User: The target is the Inhibitor I9 domain-containing protein from a candidate division KSB1 bacterium.

Target sequence: MKRIYFILPLCLSLLMCSPQHKNETDNAVQKLDPRLRMVLQRPEQTAADTPLEVLIKFKAPLTPEQRAELANAGVNVQTTLGTIATATLARAAVLPAAKLDFVVYLEYAKEQKIAPDPVP

Starting minibinder: SEAEEQMRAQLDFIKENRSKFSKEMRKEIDEYEKKLKEILAEAGGLSEDEVDERFIKLMQELAEKTRDAPIGDRALVLALLDAGVEEYANQ

Structure prediction before any mutation:
Amino acid sequence: MKRIYFILPLCLSLLMCSPQHKNETDNAVQKLDPRLRMVLQRPEQTAADTPLEVLIKFKAPLTPEQRAELANAGVNVQTTLGTIATATLARAAVLPAAKLDFVVYLEYAKEQKIAPDPVP
Amino acid sequence: SEAEEQMRAQLDFIKENRSKFSKEMRKEIDEYEKKLKEILAEAGGLSEDEVDERFIKLMQELAEKTRDAPIGDRALVLALLDAGVEEYANQ
Repeated sequence: MKRIYFILPLCLSLLMCSPQHKNETDNAVQKLDPRLRMVLQRPEQTAADTPLEVLIKFKAPLTPEQRAELANAGVNVQTTLGTIATATLARAAVLPAAKLDFVVYLEYAKEQKIAPDPVP
Repeated sequence: SEAEEQMRAQLDFIKENRSKFSKEMRKEIDEYEKKLKEILAEAGGLSEDEVDERFIKLMQELAEKTRDAPIGDRALVLALLDAGVEEYANQ
């Protein structure tokens, strides 16, 4: 690999990611930005499955087969821009989506537009 | 250098896509573009490691500054920062 830098991995390392991965779930968590990890650690308070808005980076532009894999994992891709997509998905779908090998990174979109502040 | 090639790809991305950013984000993108051009102008007098360090720092600053941008702007920033990298991929 040339010395060309993927900025997304550099940004993730600044966020003090765990250096250890023992299984597929640990590998998938490493793909998540810290804000998304925090969302997954919250106690589930609502019965309604409120969709999360995310940005996803892929290794390459999606193939039709990969779009089907995302849909089967519960990911609703909205727009794509090269190797970046916007999408919505249920909280429960985040780890299954991150386990897909062509998914490099998931990032939680800003929260202020979609919901009032939750009450603990 | 490879960093310089990536910086030029980012400048091309900005030229092609500037109008897609919101007005507010264009201010950040214009500042970023200016700093990219400054690094490129100085590159002949800097070591490769010095160019890399300045470029990485600049990218990290943009990525952090835009973390809370609206989802459309954030997608464009992520695509900008990835520009030029995917073109070297394999045969």

Expert: All structures and binding effects here are computed estimates that only experiments could confirm.

User: The first step is R67E. The binder's loop residue R67 forms salt bridges with target D33 and E107 and lies against the like-charged R35. What does reversing its charge do?

Expert: The mutation is computed to be unfavorable. The pose shifts and E67 holds no steady contact, probably because the two acidic partners now repel it. The starting design remains the current lead.

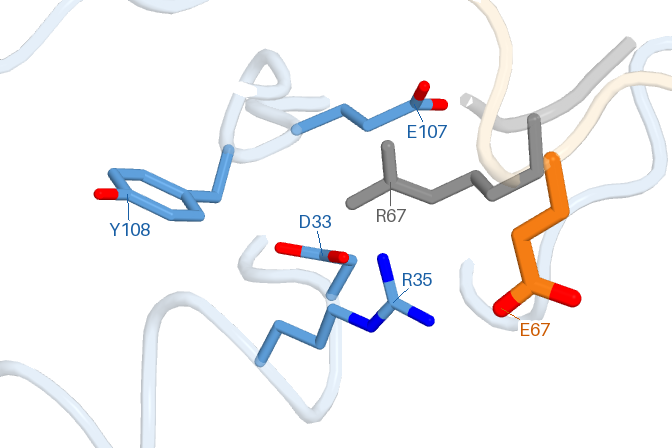
R67E beside target D33, R35, E107 and Y108, with the old side chain gray, the new one orange and target residues blue. Only one of the repeated predictions is pictured each time, with dashes for its possible hydrogen bonds; only those that persist from model to model count as bonds in the text.

User: What about L76A? This leucine in the binder's fourth helix rests against target L81.

Expert: That is computed to be favorable, and it becomes the current lead. A76 only grazes target L81, but binder F13 and K20 now pack against it. The smaller side chain may make room for the first helix to reach that leucine.

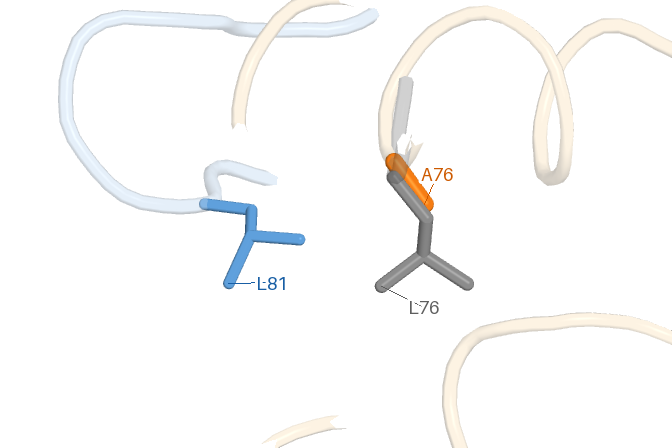
L76A beside target L81.

User: Next is I56T+V85W. Binder I56, in the third helix, brushes target Y5, while loop residue V85 sits against target F6.

Expert: The pair is computed to be neutral, so it is not kept. In a shifted pose, T56 has no stable partner and W85 lies against target R3. The new contact may simply offset those lost.

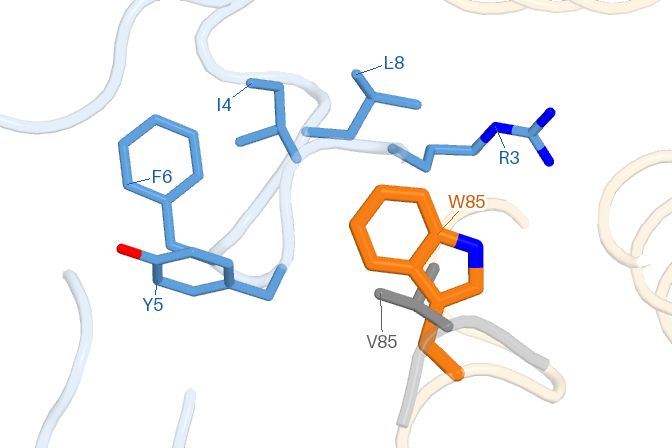
V85W near target R3, I4, Y5, F6 and L8.

User: And E2Q+L81I? In the binder's first helix, E2 packs and pairs its charge with target K2. The binder's own L81, in the fourth helix, just reaches target I7.

Expert: This is computed to make little difference, and the current lead stays. The binder moves, and neither new residue keeps a steady contact, suggesting that these links to the target's N-terminal stretch contribute little.

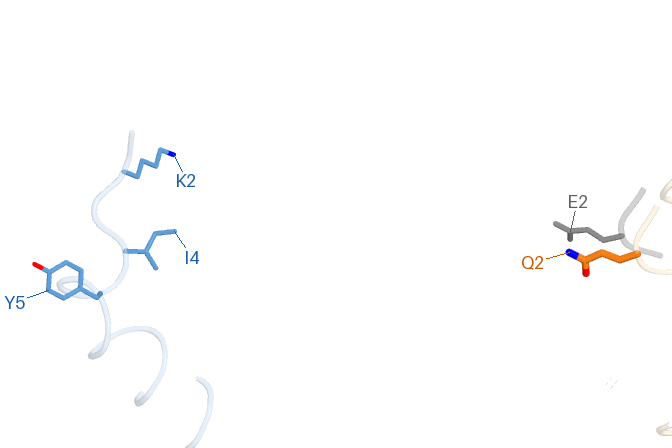
E2Q near target K2, I4 and Y5.

User: R74 in the binder's fourth helix lies against target L55 and E107 and makes a salt bridge with the latter. How does R74M fare?

Expert: It is computed to be strongly unfavorable and is dropped. No reliable pose emerges, so the new contacts are unknown. Methionine offers a long nonpolar chain but lacks arginine's charged guanidinium group, which may help position the binder.

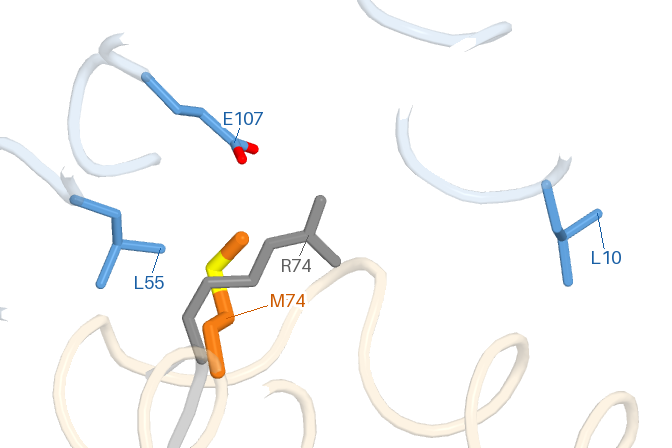
R74M with target L10, L55 and E107.

User: What happens with D52E+A75L? Binder D52, in the third helix, packs and hydrogen-bonds with target Y5. A75, in the fourth, lightly touches target L55, I84 and T86.

Expert: Together they are computed to be favorable, and both join L76A in the current lead. L75 packs against target L55, T79, L81, I84, A85 and T86, while E52 keeps the Y5 contacts and adds a salt bridge to target R3. The pose shifts, and binder V85 loses its packing on target F6. Leucine plausibly fills a largely nonpolar patch and glutamate reaches farther, but their contributions cannot be separated.

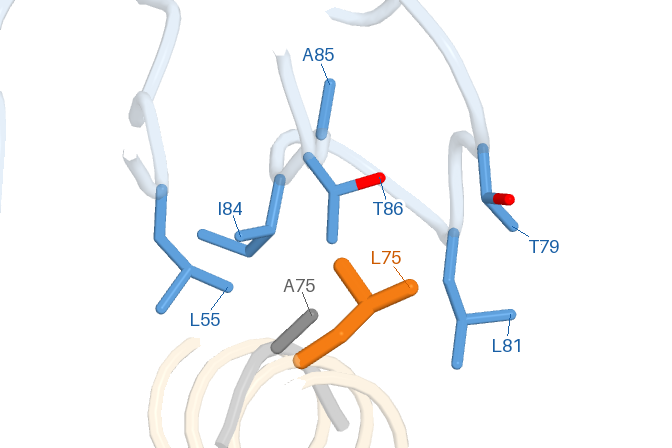
A75L among target L55, T79, L81, I84, A85 and T86.

User: Binder R74 still rests on target L55 and pairs with E107. What does R74A do?

Expert: The change is computed to be highly unfavorable and is discarded. As with methionine, the binder's placement is too uncertain to describe. Alanine gives up both reach and charge, reinforcing the inference that this arginine anchors the complex.

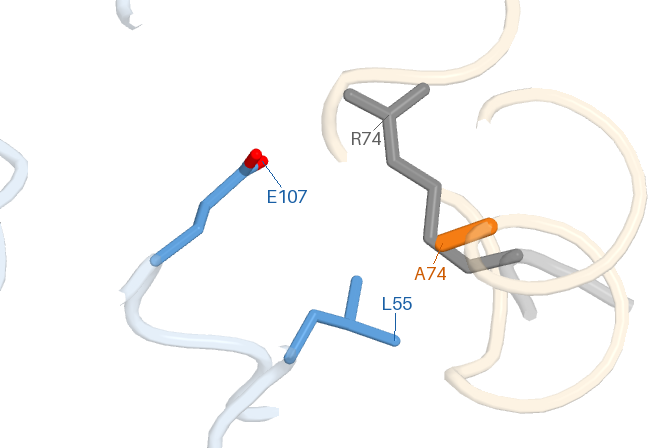
R74A with target L55 and E107.

User: In the current lead, binder E2 lies against target R3 and hydrogen-bonds to its backbone. How about E2L?

Expert: Its effect is computed to be negligible, so E2 stays. Leucine still packs against R3 but loses the hydrogen bond. Together with the earlier glutamine variant, this suggests that the position needs no negative charge.

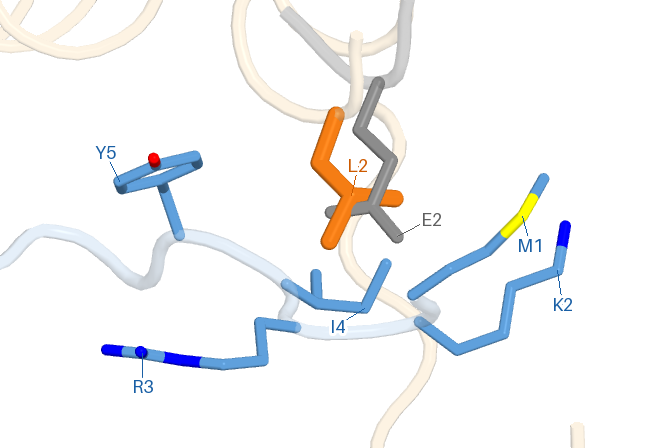
E2L beside target M1, K2, R3, I4 and Y5.

User: Now L75A+A76L, which moves the leucine along by one position. Binder L75 covers the target patch around L55, L81 and I84, and A76 grazes target L81.

Expert: The swap is computed to be very unfavorable and is not adopted. A75 only skims the patch. L76 packs on target L81, but the pose changes and binder F13 and A79 lose their packing there. The likely cost is an underfilled patch combined with crowding beside it.

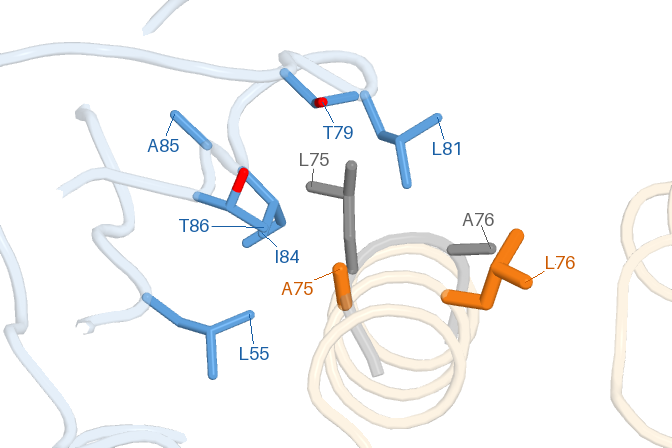
L75A+A76L against target L55, T79, L81, I84, A85 and T86.

User: L78, also in the binder's fourth helix, contacts target L55 and I84. What about its isomer, with L78I?

Expert: This step is computed to be unfavorable, so leucine stays. I78 keeps both partners and adds target L8, while binder E52 and F55 reach target I4 in a shifted pose. Those contacts do not explain the decline, though branching closer to the backbone may fit less well here.

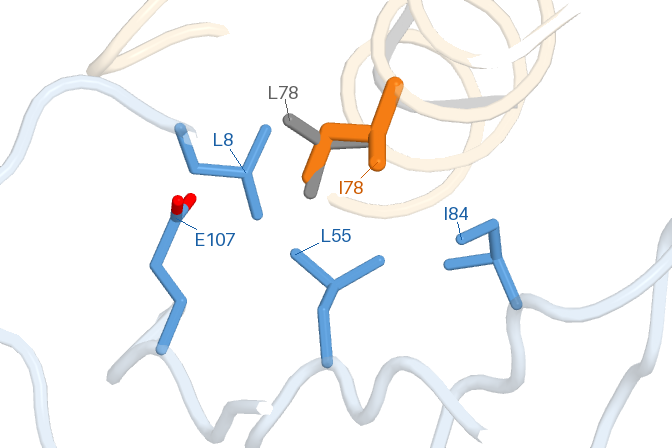
L78I with target L8, L55, I84 and E107.

User: Next comes R67M+V85I. Binder R67 bridges target D33 and E107, lies against R35 and hydrogen-bonds to the Y108 backbone. V85 only brushes target I4, Y5 and F6.

Expert: The combination is computed to be strongly unfavorable and is set aside. The binder shifts, leaving M67 with just a backbone hydrogen bond to target R35 and I85 with no steady partner. Losing the arginine's polar network is the likelier cause, given R67E, although V85I may contribute.

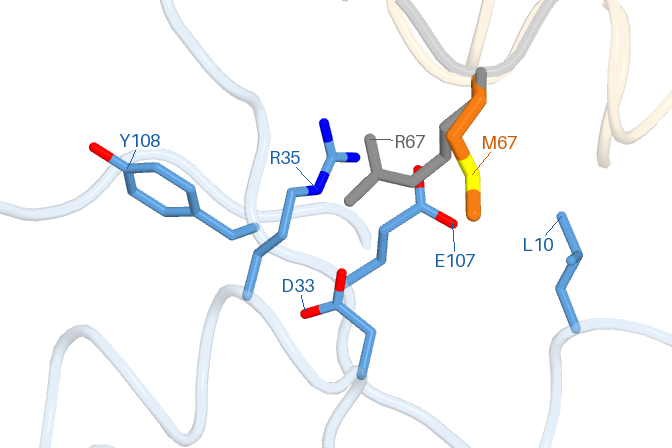
R67M near target L10, D33, R35, E107 and Y108.

User: Its loop neighbor D68 forms a salt bridge with target R35. What is the outcome of D68W?

Expert: Tryptophan is computed to be unfavorable here and is not retained. It lies against target R35 and K110, but the salt bridge is gone, the pose moves and binder R67 stops packing on R35. Aspartate probably helps by offsetting the charge of those neighboring arginines.

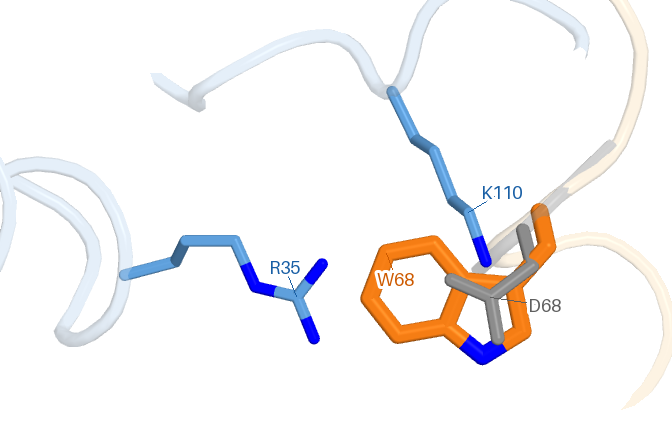
D68W beside target R35 and K110.

User: And I56M+D82Y? Binder I56 now packs on target Y5. D82, in the fourth helix, packs and forms a salt bridge with target K57 and hydrogen-bonds to T83.

Expert: The result is computed to be about neutral, leaving the current lead unchanged. After a shift, M56 has no lasting contact, while Y82 lies against K57. The ring's packing may compensate for the lost polar bonds, so the salt bridge appears replaceable.

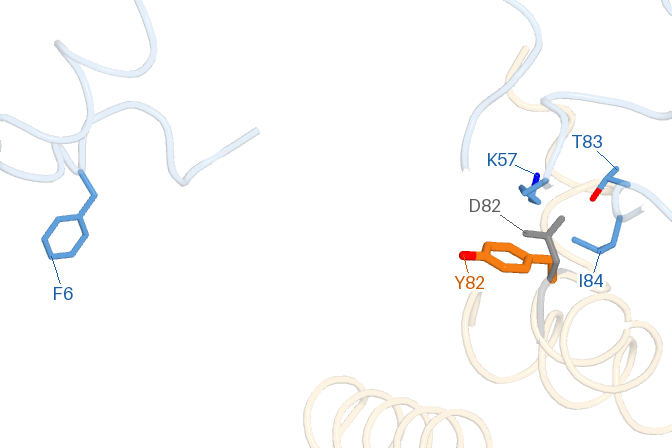
D82Y near target F6, K57, T83 and I84.

User: What if the same aspartate, with its bonds to target K57 and T83, becomes proline through D82P?

Expert: That is computed to be unfavorable and is dropped. P82 hardly reaches K57, and the pose changes, bringing binder E86 against target Y105. Unlike tyrosine, proline supplies little replacement packing, and its lack of a backbone NH may distort the helix.

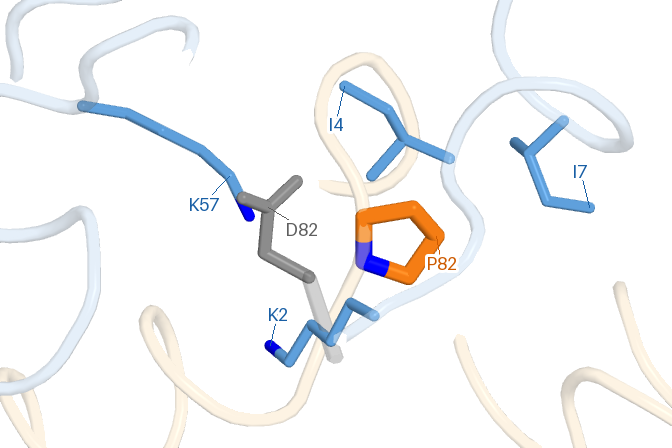
D82P with target K2, I4, I7 and K57, the old binder laid onto the new pose.

User: The binder's loop residue E86 has no steady target contact in the current lead. Does E86D matter?

Expert: It is computed to be essentially neutral and is not carried forward. The pose shifts, but D86 also finds no partner, as might be expected when shortening a side chain that is already unengaged.

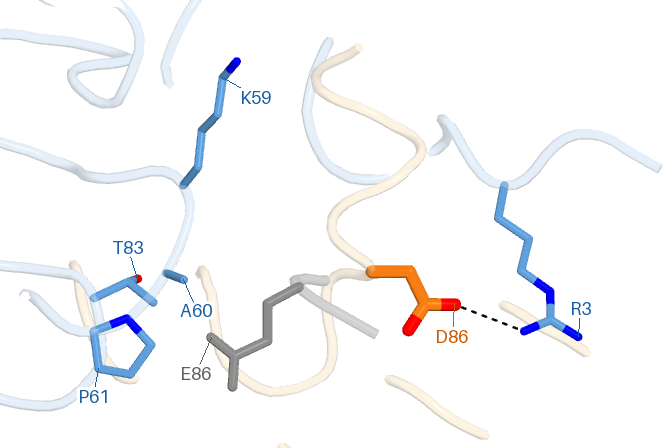
E86D near target R3, K59, A60, P61 and T83.

User: How about R74K, at the binder arginine that packs on target L55 and pairs with E107?

Expert: It is computed to be strongly unfavorable, so arginine stays. K74 keeps both interactions, but in a shifted pose it sits near the positive target R35. That residue loses its packing with binder R67 and its salt bridge with D68. Binder E2 gains a salt bridge to target R3 and V85 packs on F6, apparently without compensating. Taken with methionine and alanine, this suggests that arginine's length and broad, flat tip matter as well as its charge.

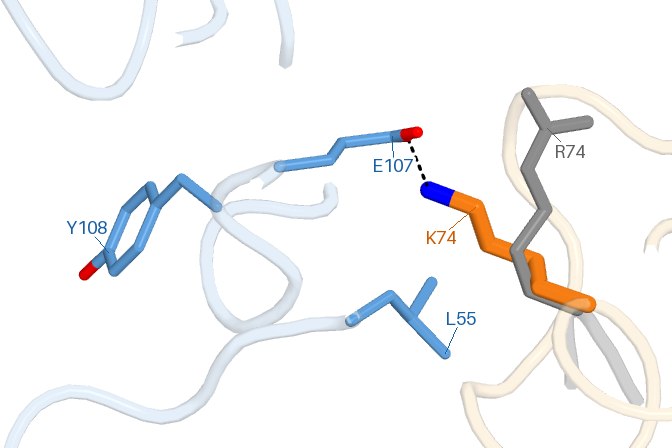
R74K with target L55, E107 and Y108.

User: What does F13Y+E52V do? F13, in the binder's first helix, rests on target L81. Binder E52 pairs with target R3 and both packs and hydrogen-bonds with Y5.

Expert: The pair is computed to be unfavorable and is not kept. Y13 only grazes target L81, and V52 has no steady contact, although binder Y88 meets target I4 as the pose moves. Either the added hydroxyl near a nonpolar partner or the loss of glutamate's bonds could be responsible.

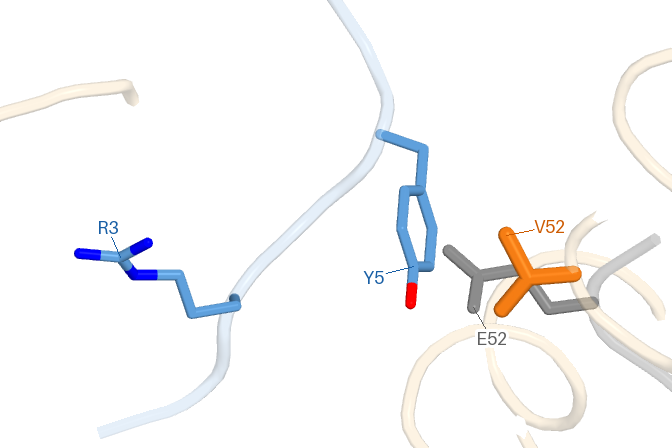
E52V beside target R3 and Y5.

User: And A3D+L78F? A3, in the binder's first helix, packs on target Y5, while binder L78 sits against target L55 and I84.

Expert: This step is computed to be very unfavorable and is discarded. D3 forms a salt bridge with target R3, and F78 extends its contacts to target K57 and Y105. However, the pose shifts and binder I71 loses its packing on target L55. The larger ring may push the helix out of place, though A3D could share responsibility.

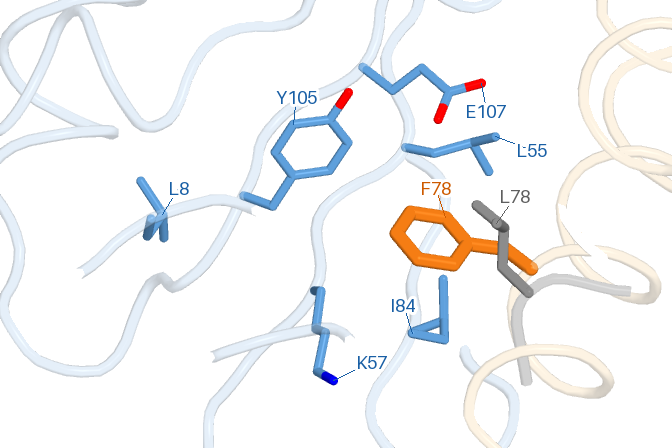
L78F among target L8, L55, K57, I84, Y105 and E107.

User: Which design is best overall, and what does this target want from a binder?

Expert: The best carries D52E+A75L+L76A. It is computed to be far more favorable than the start, with a confidently predicted interface.

Final sequence: SEAEEQMRAQLDFIKENRSKFSKEMRKEIDEYEKKLKEILAEAGGLSEDEVEERFIKLMQELAEKTRDAPIGDRLAVLALLDAGVEEYANQ

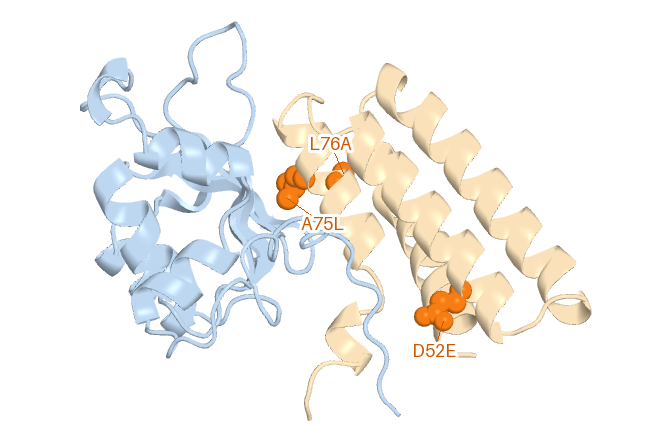
The whole final complex, with the target pale blue, the binder pale orange and side chains that differ from the start as orange spheres.

The predictions favor a nonpolar helix face laid across the target's strands around L55, L81, I84 and T86. Binder I71, never varied, and leucines at 75 and 78 supply that face. A small alanine at 76 appears to let binder F13 and K20 reach target L81.

Beside this patch, they favor arginine at binder position 74 for target E107, arginine at 67 for D33 and E107, and aspartate at 68 for R35. Glutamate at 52 suits target R3 and Y5, though its benefit is not isolated. Binder positions 2, 56 and 86 appear tolerant, and 82 seems to accept aspartate or tyrosine against target K57.

The predictions argue against replacing R67 or R74, even with lysine at 74, and against tryptophan at 68, bulk at 76, proline at 82, and isoleucine or probably phenylalanine at 78. Extra contacts tend not to help when they displace the core interactions.